# Design review: a nanobody against thioredoxin

Target, thioredoxin: MKVTVQLFTAKWCGPCKIYKPLVRKLMKDSNAKFEEFDADEDDEAFRKLNVKNVPTLIVFNDGVQAASVIGAVRKAELLDKLGEWHVFDDS

Starting nanobody, numbered sequentially along its chain: EVQLVESGGGLVQAGESLRLSCAASGSIDSDYFVGWYRQPPGKQREGVAAIFSNGIAHYAESVKGRFAISKANAKNTVYLQMNSLRPEDTAVYYCKVLDRRATYWGQGTQVTVSS

Backbone model:
């Protein structure tokens, strides 16, 4: 199963400034593909995936959207959700 | 088609206030966010404030506590209240709307803050 994680942020978003480094650190411990998109540079990605809020994290399994986290959540909650969505599974 | 028109810019003294308006001249199906950006002289355009579909506003650190973004849906208008203006707030201010179909930018309105 191929897992992809996409993180949507904006440069001037306060919560994103803290959340970006947190997510990047967690994704270093994962074999999942990790992509980042910015509201000022990647308007099409926001429209295609109907991303209306930042920060937003979306998880895909084999190219199909499986889950999303809207808004910044605490590290413990984020780890729990990513584990439930197989982000840290061996692939 | 949607056109965005900014207004309310001008020349003010440091410490004064201005209110910018951004009026949409067409129907917007769904706005993903609306935001204000500015381009200071000789610098790149930078984000100032945005309000997303959930109503939560975000601000650049340099304007927090001084600027407030708001949206009047019934008027298809977005506002930027700028208080305690400083010379470094001098810029052309643009509004941006990202909706389902496209990205829309206004023409810009000049704000000049003298000391």
């Amino acid at each position: 199963m191929k897992v992809t994680v996409q993180l949507f942020t904006a440069k001037w978003c306060g919560p994103c400034k803290i959340y970006k480094p947190l997510v990047r650190k967690l994704m270093k411990d994962s074999n999942a593909k990790f992509e980042e998109f910015d509201a000022d540079e990647d308007d099409e990605a926001f429209r295609k995936l109907n991303v209306k809020n930042v920060p937003t994290l979306i998880v895909f399994n084999d190219g199909v959207q499986a889950a999303s986290v809207i808004g910044a959540v605490r590290k413990a909650e984020l780890l729990d959700k990513l584990g439930e969505w197989h982000v840290f599974d061996d692939s | 088609e949607v056109q965005l028109v900014e207004s309310g810019g001008g020349l003010v003294q440091a410490g004064e206030s201005l209110r910018l308006s951004c009026a949409a001249s067409g129907s917007i199906d769904s706005d993903y966010f609306v935001g204000w950006y500015r381009q200071p002289p000789g610098k790149q355009r930078e984000g100032v404030a945005a309000i997303f579909s959930n109503g939560i506003a975000h601000y650049a650190e340099s304007v927090k506590g001084r600027f407030a973004i708001s949206k009047a849906n019934a008027k298809n208008t977005v506002y930027l209240q700028m208080n305690s203006l400083r010379p470094e707030d001098t810029a052309v201010y643009y509004c941006k709307v990202l909706d389902r179909r496209a990205t829309y930018w206004g023409q810009g309105t000049q704000v000049t803050v003298s000391s």

All structures and outcomes were inferred from computational predictions, and none was measured.

## Step 1

The first change was L to S at position 98, in the binder's CDR3. The starting design had no reliable placement on thioredoxin, so L98 had no assignable contacts. With this change, predicted binding was poorer. The variant also lacked a reliable placement, leaving no contacts to explain the loss.

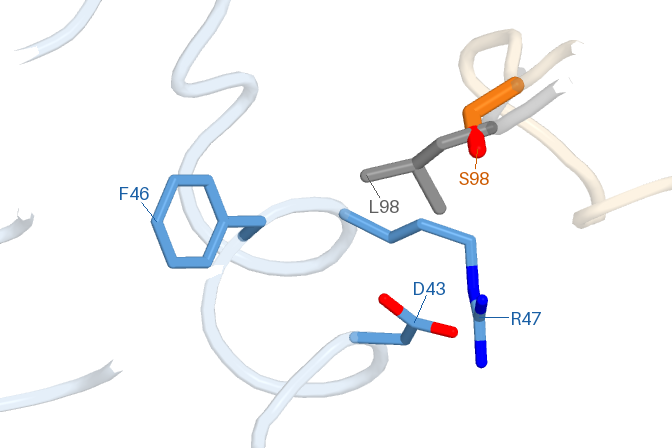
L to S at position 98 near target D43, F46 and R47, with the old side chain gray, the new one orange and target residues blue. Only one of the repeated predictions is pictured each time, with dashes for its possible hydrogen bonds; the discussion ignores those that don't recur across predictions.

## Step 2

The change was F to W at position 52, in CDR2, where the phenylalanine had no defined partners. The binder's modelled hold was neither noticeably tighter nor looser. Its placement stayed uncertain, and the starting design remained the parent sequence.

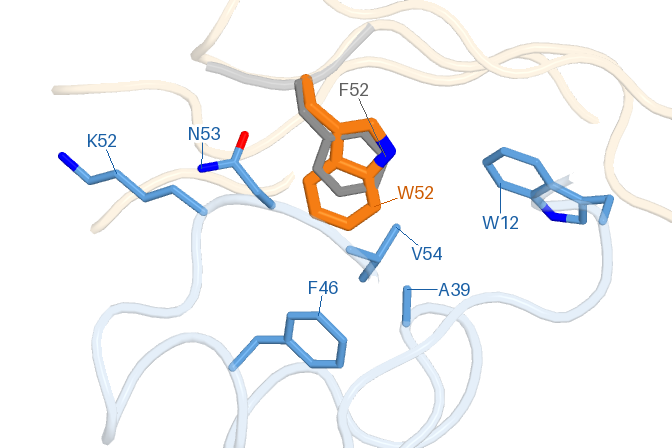
F to W at position 52, with target W12, K52, N53 and V54.

## Step 3

This step combined Y to L at position 32 (CDR1) with K to Q at position 96 (CDR3); neither original residue had established contacts. The computed binding call was a loss. No trustworthy pose emerged, and neither change could be blamed individually.

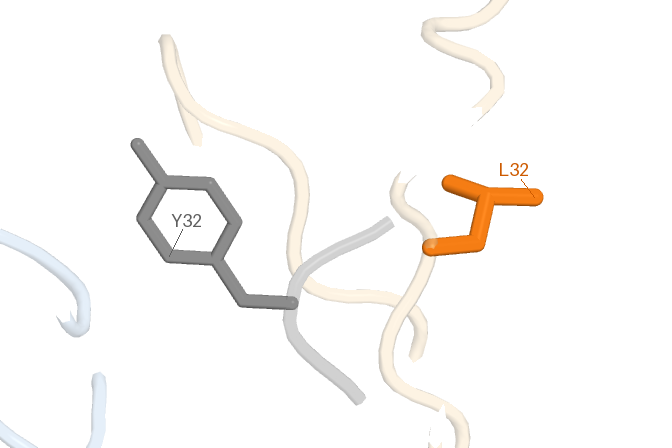
Y to L at position 32, with the parent overlaid on the variant's pose and no target residue near enough to draw.

## Step 4

Next came Y to I at position 32 alone, replacing the same unplaced tyrosine. Under this change, predicted binding was better, and the variant became the parent sequence. The binder now had a defined pose, with I32 resting against target R47. The branched hydrocarbon side chain probably suited the nonpolar stem of that arginine.

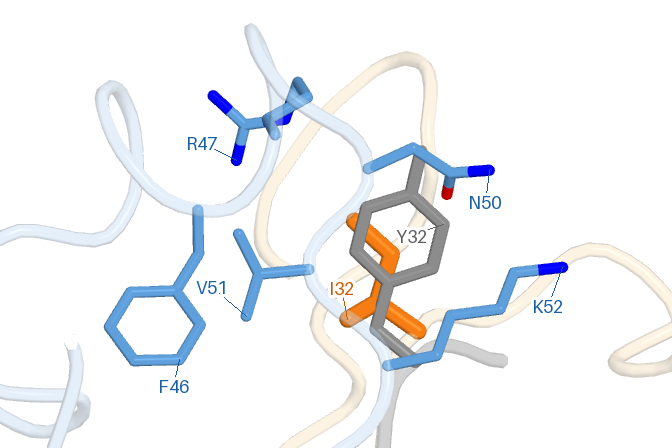
Y to I at position 32, with target F46, R47 and N50.

## Step 5

The change was T to D at position 103, in CDR3. The threonine had hydrogen-bonded to target D43 and R47 and leaned against D43. The model estimated that the change diminished binding, so it was dropped.

The aspartate formed a salt bridge with R47 but brought a negative charge close to D43. Binder K96 also lost its hydrogen bond to the target A39 backbone, and binder L98 its contact with target F46. Repulsion and these disturbances apparently outweighed the new ion pair.

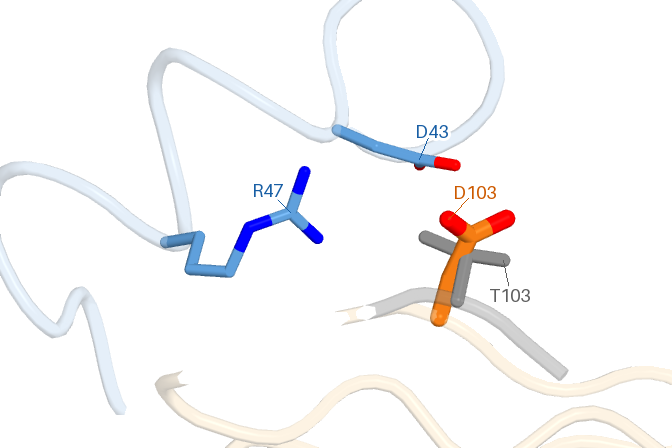
T to D at position 103, with target D43 and R47.

## Step 6

Two CDR3 changes came together: D to Y at position 99 and T to Q at position 103. The D99 backbone had hydrogen-bonded to target R47, and T103 to both D43 and R47. Against the parent sequence, the pair was predicted to make a far poorer binder. The pose became unreliable. Either larger side chain might have disrupted the loop's fit against the target helix.

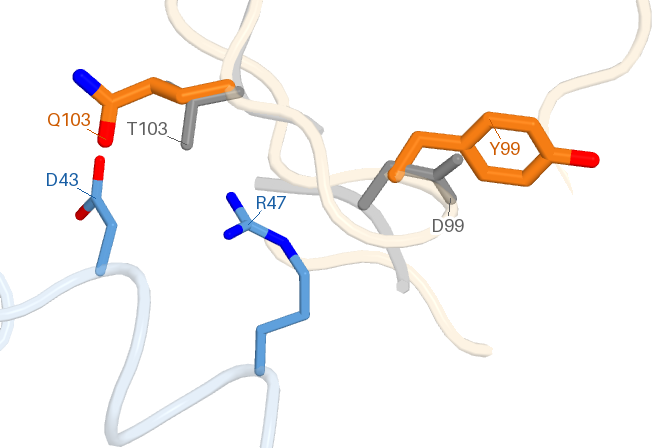
D to Y at position 99 and T to Q at position 103, overlaid on the parent's pose beside target D43 and R47.

## Step 7

This step paired F to Y at position 33 (CDR1) with Y to L at position 59 (CDR2). F33 had rested on target A39, while Y59 only grazed target W12. With both changes, binding was expected to be better, and both were carried forward.

Y33 kept the A39 contact, reached W12 and hydrogen-bonded to the A39 backbone, whereas L59 remained peripheral. The added hydroxyl offered a plausible explanation, although neither change was tested alone.

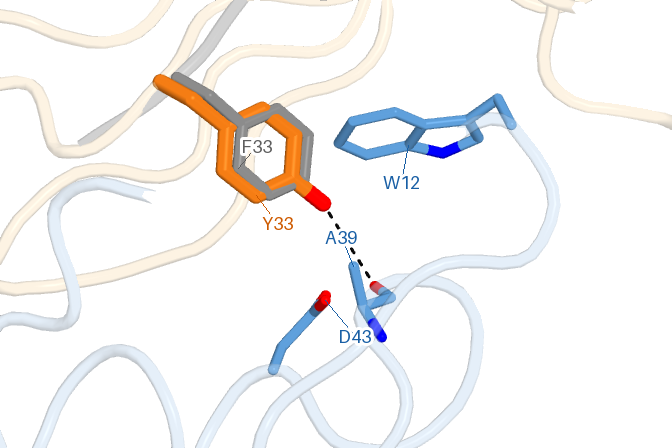
F to Y at position 33, with target W12, A39 and D43.

## Step 8

The change was R to E at position 101, a CDR3 residue that had merely brushed target R47. The predicted hold was tighter, and E101 joined the parent sequence. Its contact with R47 was just as marginal, so direct contacts did not explain the gain. Replacing a positive charge with a negative one near that arginine may have helped at longer range.

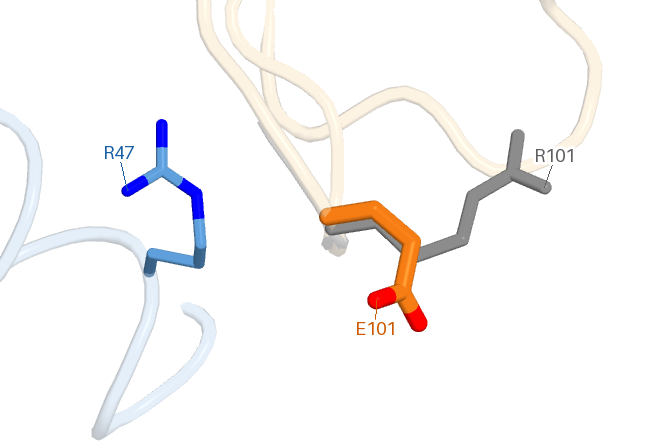
R to E at position 101, with target R47.

## Step 9

CDR3 received L to W at position 98 and R to K at position 100. L98 had lain against target D43, and R100 against target N50. The predicted binding call was a large loss. The binder could no longer be placed with confidence. The bulky indole may have crowded the target helix, though the lysine could also have contributed.

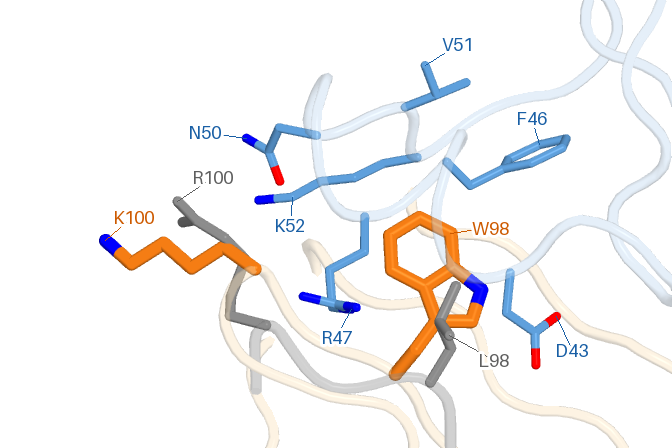
L to W at position 98 and R to K at position 100, with target D43, F46, R47 and N50.

## Step 10

The changes were Y to F at position 33 and N to R at position 54, in CDR2. Y33 had touched target W12 and A39 and bonded to the A39 backbone; N54 had hydrogen-bonded to the target K52 backbone. Under the pair, modelled binding was far worse.

F33 retained only its packing against A39, and R54 found no stable partner. Hydrogen bonds from binder Y37 to target W12 and from binder H58 to target N53 also disappeared. Losing both backbone anchors probably loosened the wider interface, but their shares could not be separated.

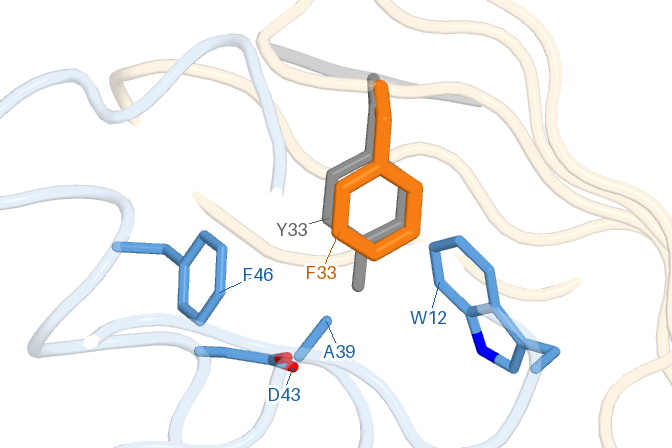
Y to F at position 33, with target W12, A39, D43 and F46.

## Step 11

This step joined F to Y at position 52 with R to W at position 100. F52 had nestled among target W12, V51, K52, N53 and V54, while R100 met target N50. The model estimated that the pair greatly diminished binding. No dependable pose remained. A hydroxyl might have fitted poorly in the surroundings of position 52, or the tryptophan might have displaced CDR3.

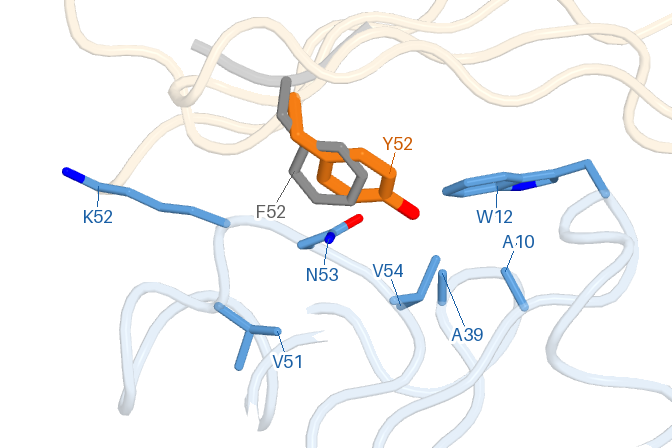
F to Y at position 52, overlaid on the parent's pose with target W12 and V51 through V54.

## Step 12

The change was D to W at position 99, whose backbone had hydrogen-bonded to target R47. Against the parent sequence, this was predicted to leave a much poorer binder, with no settled pose. A backbone contact alone did not explain such sensitivity. Aspartate may have supported a loop shape or charge balance that aromatics could not, consistent with step 6.

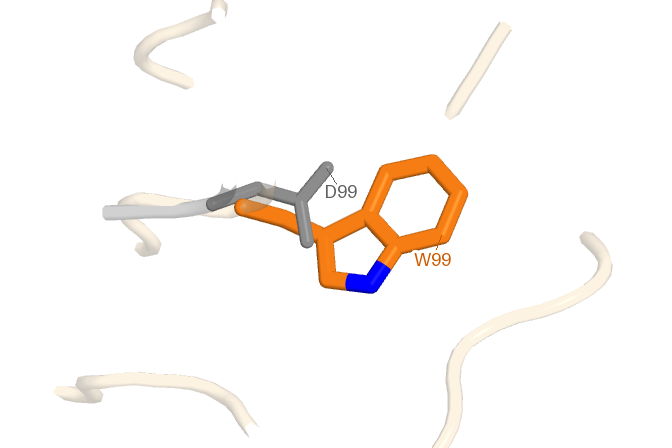
D to W at position 99, overlaid on the parent's pose with no target residue near enough to draw.

## Step 13

Next was F to L at position 52, replacing the ring that contacted target W12 and V51 through V54. With this change, binding was expected to be far poorer.

Leucine reached only W12 and N53. Binder N54 switched its hydrogen bond from the target K52 backbone to N53, and binder I32 gained contact with K52. Meanwhile, binder I56 lost its packing against N53, and H58 its hydrogen bond there. The smaller side chain probably underfilled the site, letting its neighbours shift.

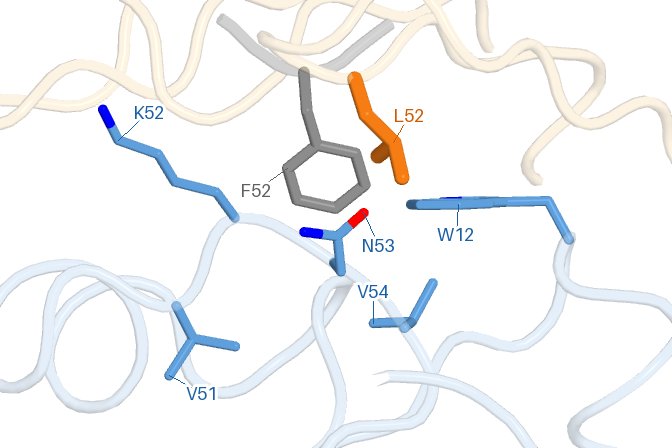
F to L at position 52, with target W12 and V51 through V54.

## Step 14

The change was L to K at position 98, where leucine had sat against target D43. The predicted hold was far looser. Despite the nearby acid, no credible pose resulted. The position seemed to need nonpolar packing more than a complementary charge.

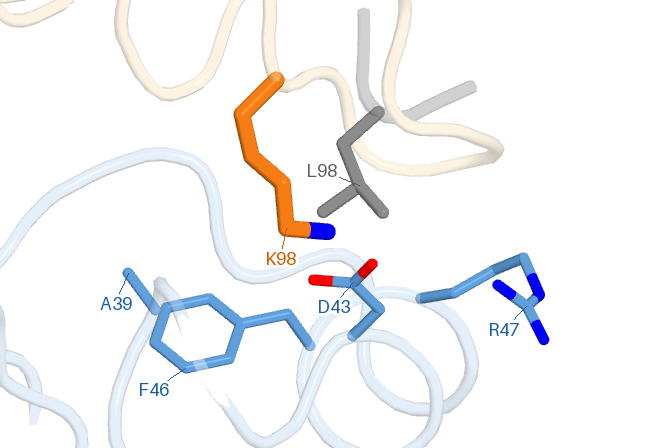
L to K at position 98, with target A39, D43, F46 and R47.

## Step 15

This step combined I to Y at position 32 with I to T at position 56, in CDR2. The isoleucines had contacted target R47 and N53, respectively. The computed binding call was a large loss.

T56 still touched N53, but Y32 had no consistent partner. Binder Y33 lost its packing against target W12, Y37 its hydrogen bond to W12, and N54 its bond to the target K52 backbone. A poorly fitting tyrosine would agree with step 4, though a cost from threonine could not be excluded.

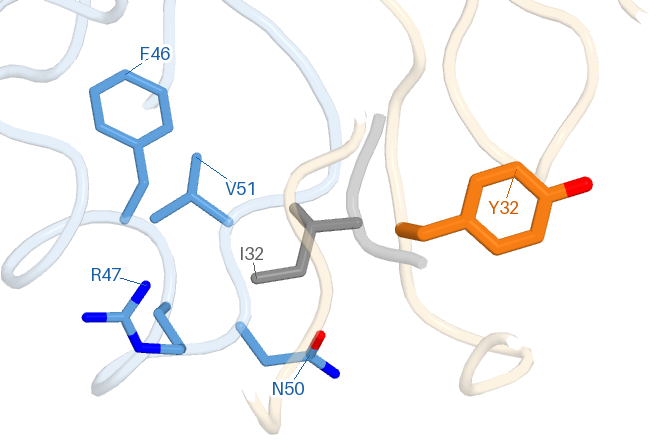
I to Y at position 32, with target F46, R47, N50 and V51.

## Step 16

The change was L to E at position 98, again replacing the leucine beside target D43. Under it, predicted binding was far worse, and the pose became uncertain. Repulsion from D43 was plausible, but serine and lysine had also fared badly, suggesting lost hydrophobic packing as the shared cause.

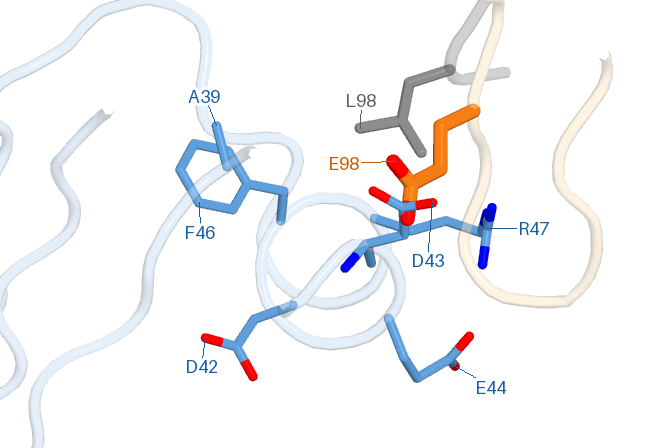
L to E at position 98, overlaid on the parent's pose with target D42, D43, E44 and F46.

## The best design and what the target favored

The best design came from step 8 and carried Y to I at position 32, F to Y at position 33, Y to L at position 59 and R to E at position 101. It was predicted to bind far better than the start, with moderate confidence in its interface.

Final sequence: EVQLVESGGGLVQAGESLRLSCAASGSIDSDIYVGWYRQPPGKQREGVAAIFSNGIAHLAESVKGRFAISKANAKNTVYLQMNSLRPEDTAVYYCKVLDREATYWGQGTQVTVSS

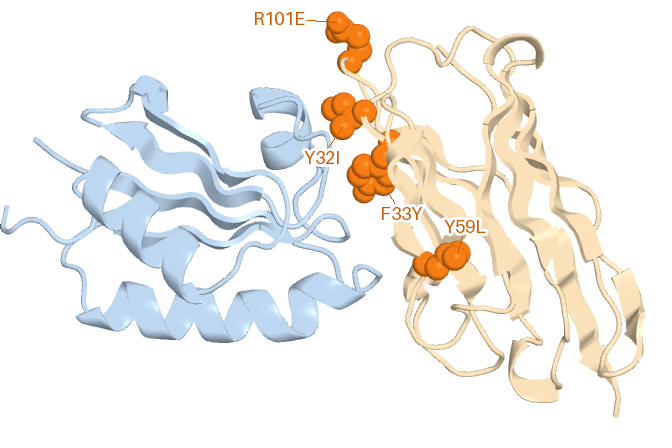
The final complex, with the target pale blue, the binder pale orange and side chains differing from the start as orange spheres.

Around target W12 and the V51 to V54 loop, the predictions favored aromatic packing supported by hydrogen bonds. Binder F52, Y33 and H58 supplied rings, as did framework Y37, which bonded to target W12 and D40. Binder Y33, N54 and H58 also secured the target backbone, while I56 rested on N53.

Along the target helix, they favored medium-sized hydrophobic side chains, binder I32 against R47 and L98 against D43, with neutral T103 hydrogen-bonding to both. Binder K96 formed a salt bridge with D43, R100 met target N50, the backbones of D99 and A102 held R47, and glutamate was preferred to arginine at position 101.

The predictions argued against polar or charged residues at binder position 98, leucine at 52, tyrosine at 32, a bulky aromatic at 99, and an acid at 103 beside target D43.